User: What is the target?

Model: It is a YchJ family protein from Neptunomonas, possibly a single domain of it.

User: Where is the site?

Model: It lies mostly on beta strands and takes in nearby loop residues and the acidic end of the chain.

User: The binder is a nanobody, and both chains are numbered sequentially, without an antibody scheme.

Target sequence: MLTTPSSDQHCPCGSGLLFDKCCKSYIEGAQLAPTAQALMRSRYTAFALGAVDYLIDTTAPSKRHADDHSVISEQVKNTQWCGLTIRQCKQGQAKDSTGEVEFDAYFIANGEAGVLHERSRFYKENNQWLYIDGDVSFDKE

Starting binder: DVQLVESGGGLVQPGGSLRLSCAASESISSFRFMAWYRQGPGEQRELVAVIIRDGRTFYADSVKGRFTISRDNAKNMVYLLMSNLRPEDTAVYYCNRRRSAPWGQGTQVTVSS

Backbone model:
């Protein structure tokens, strides 16, 4: 069951905006994310809230696999995401067709706090930003 | 590796308060997070509180509303203020700054009437 914050709660992505003024419309499909950063923030929020279909639907088709729903569902169940910091964006603006977003995502898993660092790659097709892949590392200083 | 030393534990009555300290041998301003854990008798170590670099905090449900994690970058200190203590809070408390770091000696907190 998907747990969503109330409309008066701040967005999990850490933008400082309320959820209903930030990632909600993207996750619910009312609007497309206008930039790579907006997509990345909404995907982070989807992981935090368990919106698995959104994560699949915003992944580049060539990177999808038949077992994605079960794999992503397990990741969501086993990880509590507790913060996001954007470190850098390369391109990814509304006028661009590709972009990169580098971030730290803080989590709790197996009773331990940790940090995931990723440099994620995105592209835009048919006016929709999509996640391709990224260079991921855990618990770097 | 940075050394972390826990202190401030002791014997308190139910309902009492303590402030635990975690002293770092180097600057903590670059640490991505700091966390407090605890381990009760015969129990597995459990996460109690986290503070991330930008100051946001997170708590285990069992301590939410009673414990406050904070840090003072100038003093290289992280604190755990514990209020309204209960016998169930009896444990050795540890601080840590990443999942793979070695554990210190901890500081004993005993809550008994």
């Amino acid at each position: 069951m998907l747990t969503t914050p109330s409309s008066d709660q701040h967005c999990p992505c850490g933008s400082g905006l309320l959820f209903d003024k930030c990632c909600k419309s993207y996750i619910e499909g009312a609007q497309l994310a206008p930039t790579a950063q907006a997509l990345m923030r909404s995907r982070y929020t989807a992981f935090a809230l368990g919106a698995v279909d959104y994560l699949i639907d915003t992944t580049a088709p060539s990177k999808r696999h038949a077992d994605d729903h079960s794999v992503i569902s397990e990741q969501v169940k086993n990880t509590q995401w507790c913060g996001l910091t954007i470190r850098q964006c390369k391109q990814g603006q509304a006028k661009d067709s590709t972009g990169e977003v580098e971030f730290d995502a803080y989590f709790i898993a197996n009773g331990e706090a940790g940090v995931l660092h990723e440099r994620s790659r995105f592209y835009k097709e048919n006016n929709q930003w999509l996640y391709i892949d990224g260079d991921v590392s855990f618990d770097k200083e | 590796d940075v050394q972390l030393v826990e202190s401030g534990g002791g014997l308190v009555q139910p309902g009492g308060s303590l402030r635990l300290s975690c002293a770092a041998s180097e600057s903590i301003s670059s640490f991505r997070f700091m966390a407090w854990y605890r381990q009760g008798p015969g129990e597995q170590r459990e996460l109690v509180a986290v503070i991330i670099r930008d100051g946001r905090t997170f708590y285990a449900d069992s301590v939410k509303g009673r414990f406050t994690i904070s840090r003072d970058n100038a003093k290289n200190m992280v604190y755990l203020l514990m209020s309204n203590l209960r016998p169930e809070d009896t444990a050795v408390y540890y601080c840590n700054r990443r999942r793979s770091a070695p554990w210190g000696q901890g500081t004993q907190v005993t809550v008994s009437s």

How should I read the answers?

Model: Every structure and change in binding is computed, and none is measured. Each candidate is compared with the incumbent, the best design so far. Replacements are always in the binder.

User: What does Phe58 to Ile do in CDR2?

Model: Phe58 rests against the target's Cys82. The candidate is level with the incumbent in the prediction and is not kept. Ile retains that contact and adds the target's Leu2, so the ring seems dispensable.

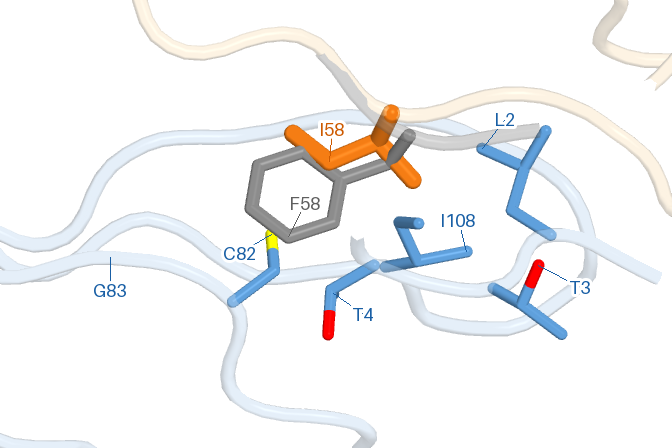
Phe58 to Ile near the target's Leu2 and Cys82, with the old side chain gray, the new one orange and target residues blue. Only one of the repeated predictions is pictured each time, with dashes for its possible hydrogen bonds; a bond that most other predictions lack is treated as absent in the text.

User: And Arg99 to Ser, in CDR3?

Model: Arg99 lies against the target's Phe107, Ala113 and Gly114 and forms salt bridges with Glu112 and Asp139. The candidate underperforms in silico and is dropped. Its placement is uncertain, but Ser probably lacks the reach and charge for those acids.

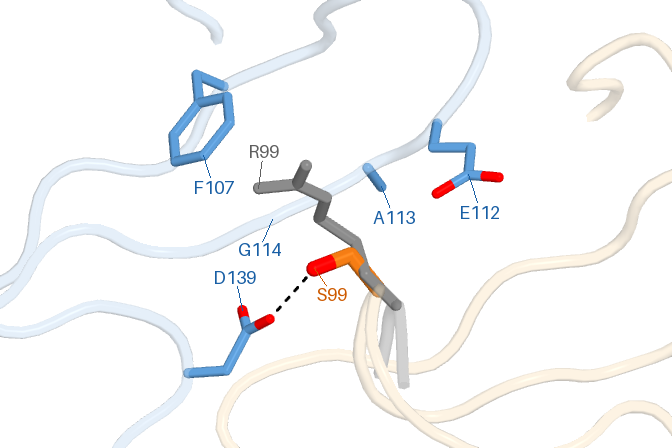
Arg99 to Ser, with the target's Phe107, Glu112 and Asp139.

User: What about Arg99 to Phe?

Model: This removes the same packing and salt bridges. Predicted affinity is lower, so Arg stays. No reliable binding position emerges here either, though the pair of results suggests that bulk cannot substitute for positive charge.

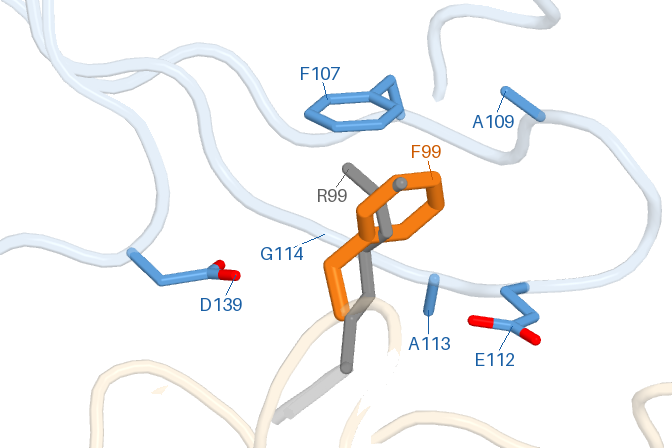
Arg99 to Phe, with the target's Phe107, Glu112 and Asp139.

User: How does Arg32 to Ile fare in CDR1?

Model: Arg32 touches the target's Tyr106 and Val115, pairs with Asp104 and hydrogen-bonds to the Lys140 backbone, while sitting near the like-charged Arg87. The candidate comes out behind in the prediction and is set aside. Its geometry is unclear, but losing the polar links may cost more than easing the repulsion gains.

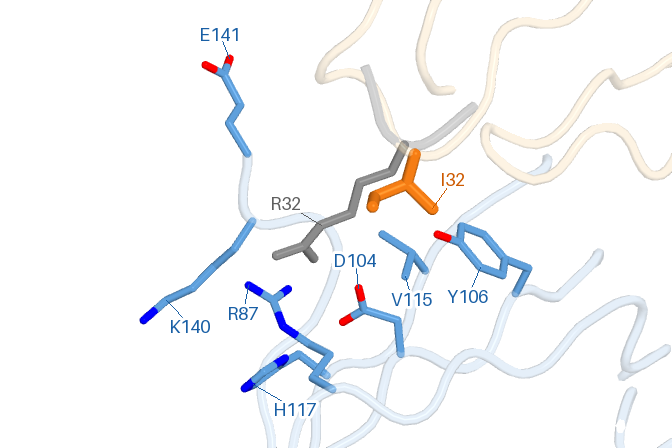
Arg32 to Ile, laid onto the earlier design's pose, with the target's Arg87, Asp104 and Tyr106.

User: What happens with Ile52 to Phe, in CDR2?

Model: Ile52 leans on the target's Tyr106. The candidate is expected to be a weaker binder, so Ile remains. With no dependable arrangement to inspect, a poor fit for the ring is only a guess.

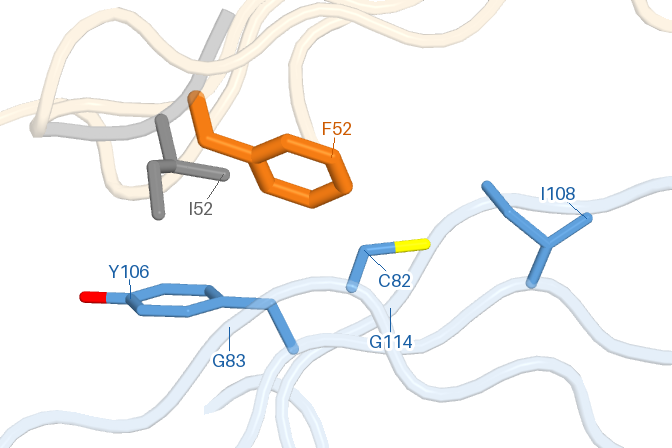
Ile52 to Phe, with the target's Gly83 and Tyr106.

User: And Arg56 to Ser, in the same loop?

Model: Arg56 only grazes the target's Gly14, Gly83 and Leu84. Predicted affinity is about unchanged, and the incumbent stands. The candidate's position on the target is doubtful, but Arg may contribute little here.

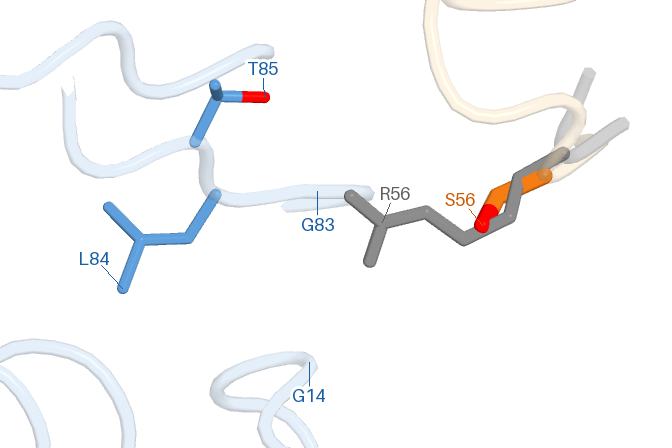
Arg56 to Ser, with the target's Gly14, Gly83 and Leu84.

User: What does Arg53 to Pro do?

Model: Arg53, also in CDR2, just brushes the target's Tyr106. The candidate comes out far ahead in the prediction and becomes the incumbent. Pro sits firmly against Tyr106. Its ring likely suits the aromatic surface, and it may also steady the loop by restricting the backbone.

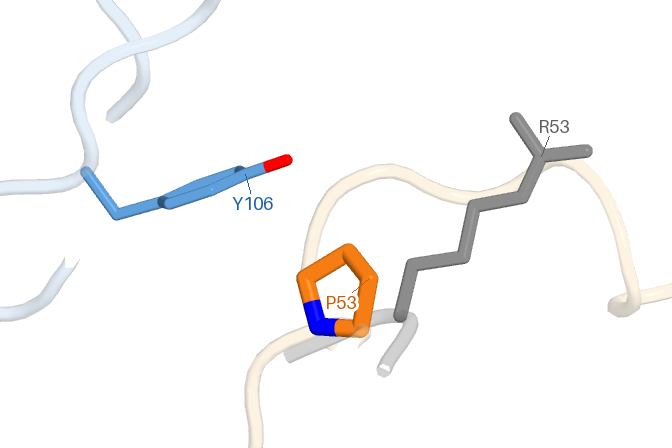
Arg53 to Pro, with the target's Tyr106.

User: How about Phe33 to Leu, in CDR1?

Model: Phe33 covers the target's Ala113, Gly114 and Val115. The candidate outperforms the incumbent in silico, so Leu joins Pro53. It holds all those contacts and adds Tyr106, while the binder's Arg99 gains contact with Phe107. A smaller, more flexible side chain may settle better against this strand.

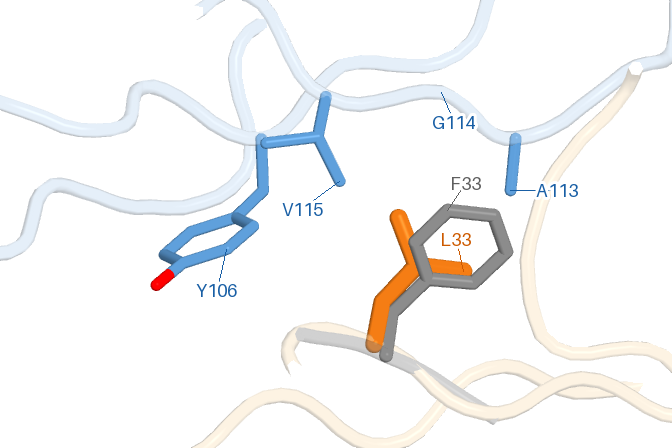
Phe33 to Leu, with the target's Tyr106, Ala113, Gly114 and Val115.

User: And Leu33 to Ile?

Model: Leu33 spans the target's Tyr106 and Ala113 through Val115. The candidate's predicted affinity is lower, and Leu stays. Ile reaches only Ala113 and Val115, and the binder's Leu47 loses Ala113. The two side chains are the same size, so branching closer to the backbone probably spoils the fit.

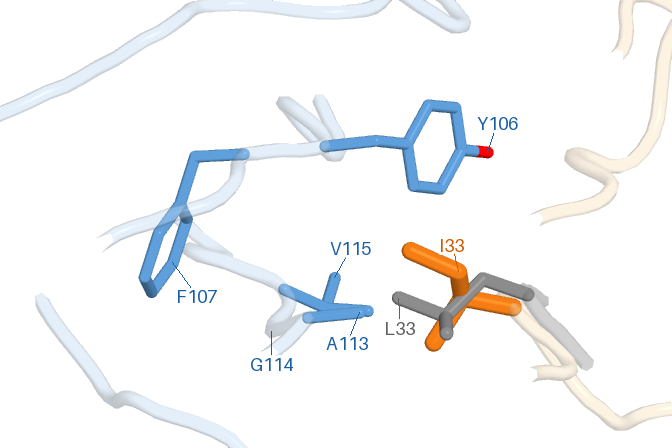
Leu33 to Ile, with the target's Tyr106, Ala113, Gly114 and Val115.

User: What comes of Phe58 to Asn?

Model: Phe58 still meets the target's Cys82. The candidate performs about equally in silico and is not adopted. Asn keeps Cys82, while the binder's Ile52 gains Gly83 and its Arg32 loses Tyr106. The position seems to tolerate a polar group.

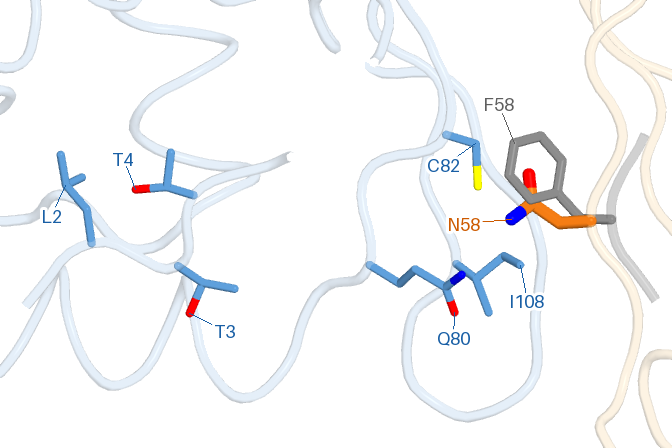
Phe58 to Asn, with the target's Cys82 and Ile108.

User: What about Ile52 to Leu?

Model: Ile52 is in contact with the target's Tyr106. The candidate falls far behind in the prediction, so Ile is retained. Leu still touches Tyr106. The binder's Arg56 gains a hydrogen bond to the Leu84 backbone, and its Arg98 trades packing on Asp139 for Glu141. These shifts do not explain so large a loss, though Ile's particular shape may matter.

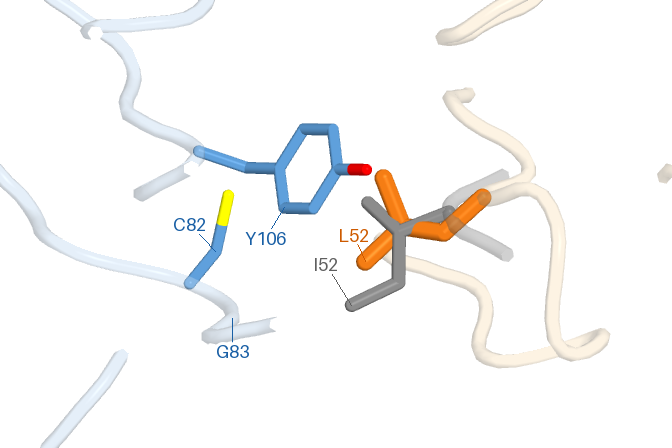
Ile52 to Leu, with the target's Cys82, Gly83 and Tyr106.

User: And Pro53 to Leu?

Model: Pro53 presses against the target's Tyr106. The candidate is expected to be a much weaker binder, and Pro stays. Leu only skims Tyr106 and Arg87, and the binder's Arg32 loses Tyr106. Since both Arg and Leu trail Pro, its compact, rigid ring probably counts for more than hydrophobicity alone.

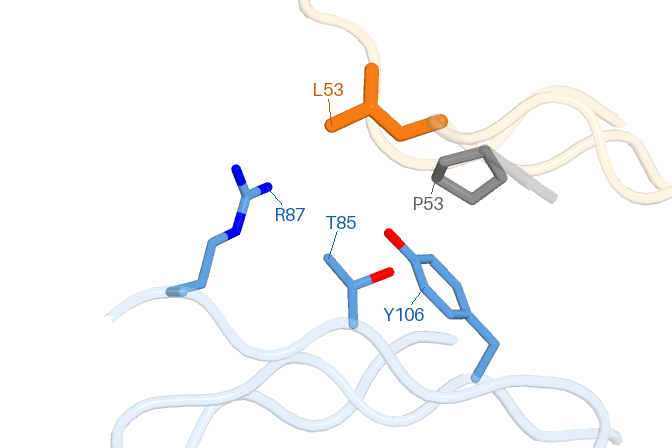
Pro53 to Leu, with the target's Arg87 and Tyr106.

User: How does Phe58 to Thr fare?

Model: Phe58 has the target's Cys82 as its partner. Predicted affinity is higher, and this candidate takes over as incumbent. Thr touches both Cys82 and Ile108, while the binder's Ile52 gains Gly83 and its Arg98 forms a salt bridge with Glu141. Neither Ile nor Asn makes the Ile108 contact from this position, so it may account for part of the gain.

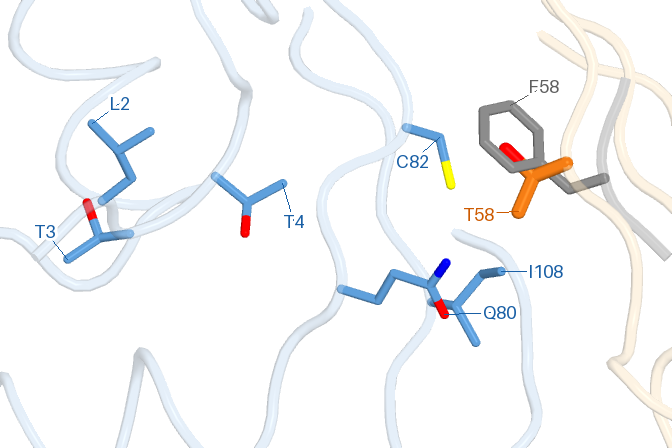
Phe58 to Thr, with the target's Cys82 and Ile108.

User: What does Ser100 to Asp do in CDR3?

Model: Ser100 has no lasting contact with the target. The prediction is essentially a tie, leaving the incumbent in place. Asp makes only glancing contact with the target's Asp139, perhaps too little for the like charges to matter.

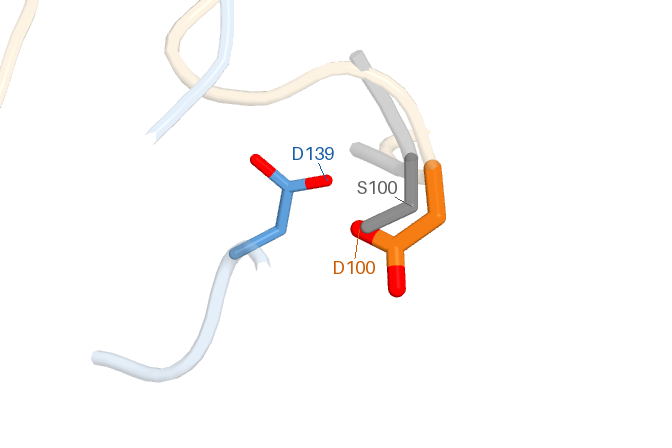
Ser100 to Asp, with the target's Asp139.

User: And Arg32 to Gly?

Model: Arg32 now lies against the target's Val115 and Glu141 and pairs with Asp104, still close to Arg87. The candidate underperforms in silico, so Arg remains. Gly has just a faint contact with Tyr106. Like Ile, it cannot form the Asp104 salt bridge, the likely common cause.

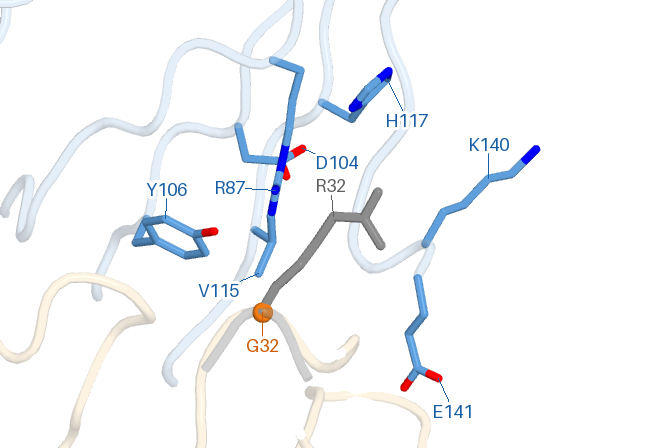
Arg32 to Gly, with the target's Asp104, Tyr106, Val115 and Glu141.

User: What about Phe31 to Tyr, in CDR1?

Model: Phe31 has only a light contact with the target's Glu141. The candidate comes out behind in the prediction and is discarded. Tyr lies against the target's Arg87, and the binder's Arg97 loses its salt bridge with Glu141. The new contact may not repay that loss.

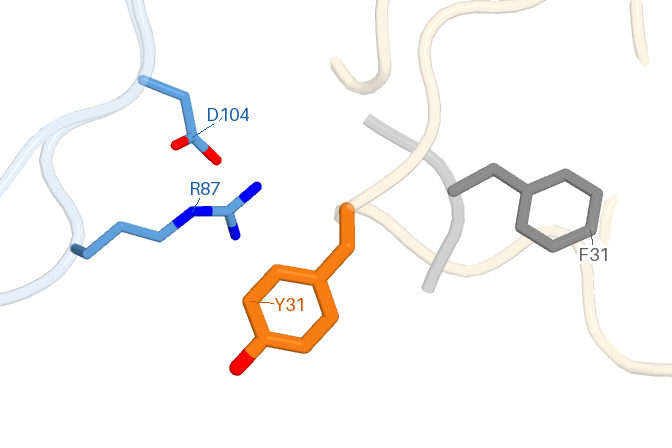
Phe31 to Tyr, with the old binder laid onto the new pose, beside the target's Arg87 and Asp104.

User: And Ile52 to Ser?

Model: Ile52 now meets the target's Gly83 and Tyr106. Predicted affinity is far lower, so the incumbent holds. Ser keeps only Tyr106. Although the binder's Arg98 gains packing on Glu141, its Thr58 loses Cys82 and its Arg99 loses Ala113 and Gly114. Taken with Phe and Leu, this suggests that Ile's size and branching help seat the wider interface.

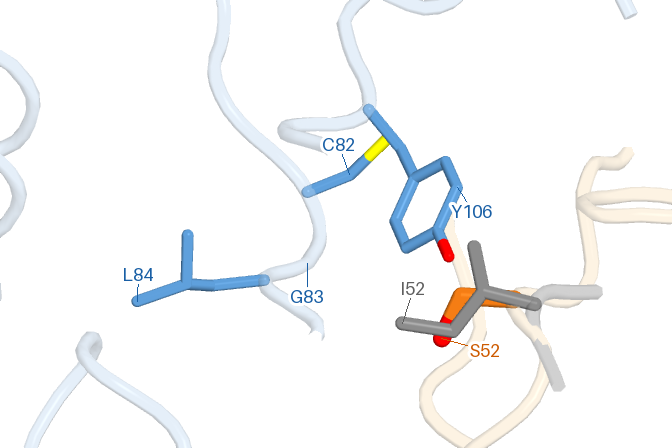
Ile52 to Ser, with the target's Cys82, Gly83 and Tyr106.

User: Which design is best overall?

Model: It is the one combining Phe33 to Leu, Arg53 to Pro and Phe58 to Thr. It is expected to be a much stronger binder than the starting design, and its interface is predicted with confidence.

Final binder: DVQLVESGGGLVQPGGSLRLSCAASESISSFRLMAWYRQGPGEQRELVAVIIPDGRTTYADSVKGRFTISRDNAKNMVYLLMSNLRPEDTAVYYCNRRRSAPWGQGTQVTVSS

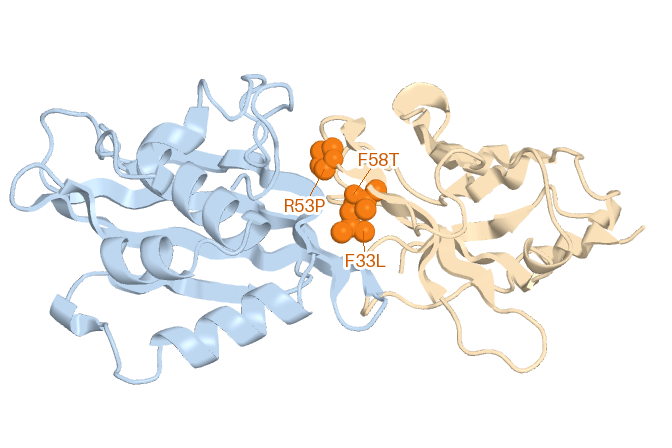
The final complex, with the target pale blue, the binder pale orange and side chains that differ from the start as orange spheres.

User: What does this target want from a binder?

Model: The predictions favor closely fitted side chains around the target's Tyr106: Leu at binder position 33, Ile at 52 and Pro at 53. Position 58 is more forgiving, with Thr doing best beside the target's Cys82 and Ile108. The binder's Tyr37, Leu47 and Val50 add contacts among the target's Ile108, Glu112 and Ala113, though no replacement tests them.

The predictions also favor positive charge facing the target's acids, with the binder's Arg32 at Asp104 and Arg99 at Asp139. Its Arg97 and Arg98, both untested, pair with Glu141. Binder positions 56 and 100 appear to matter less.

The replacements to avoid, by these predictions, are uncharged residues at 32 or 99, Tyr at 31, Ile at 33, Leu at 53, and Phe, Leu or Ser at 52. Around Tyr106, even swapping Leu and Ile lowers predicted affinity.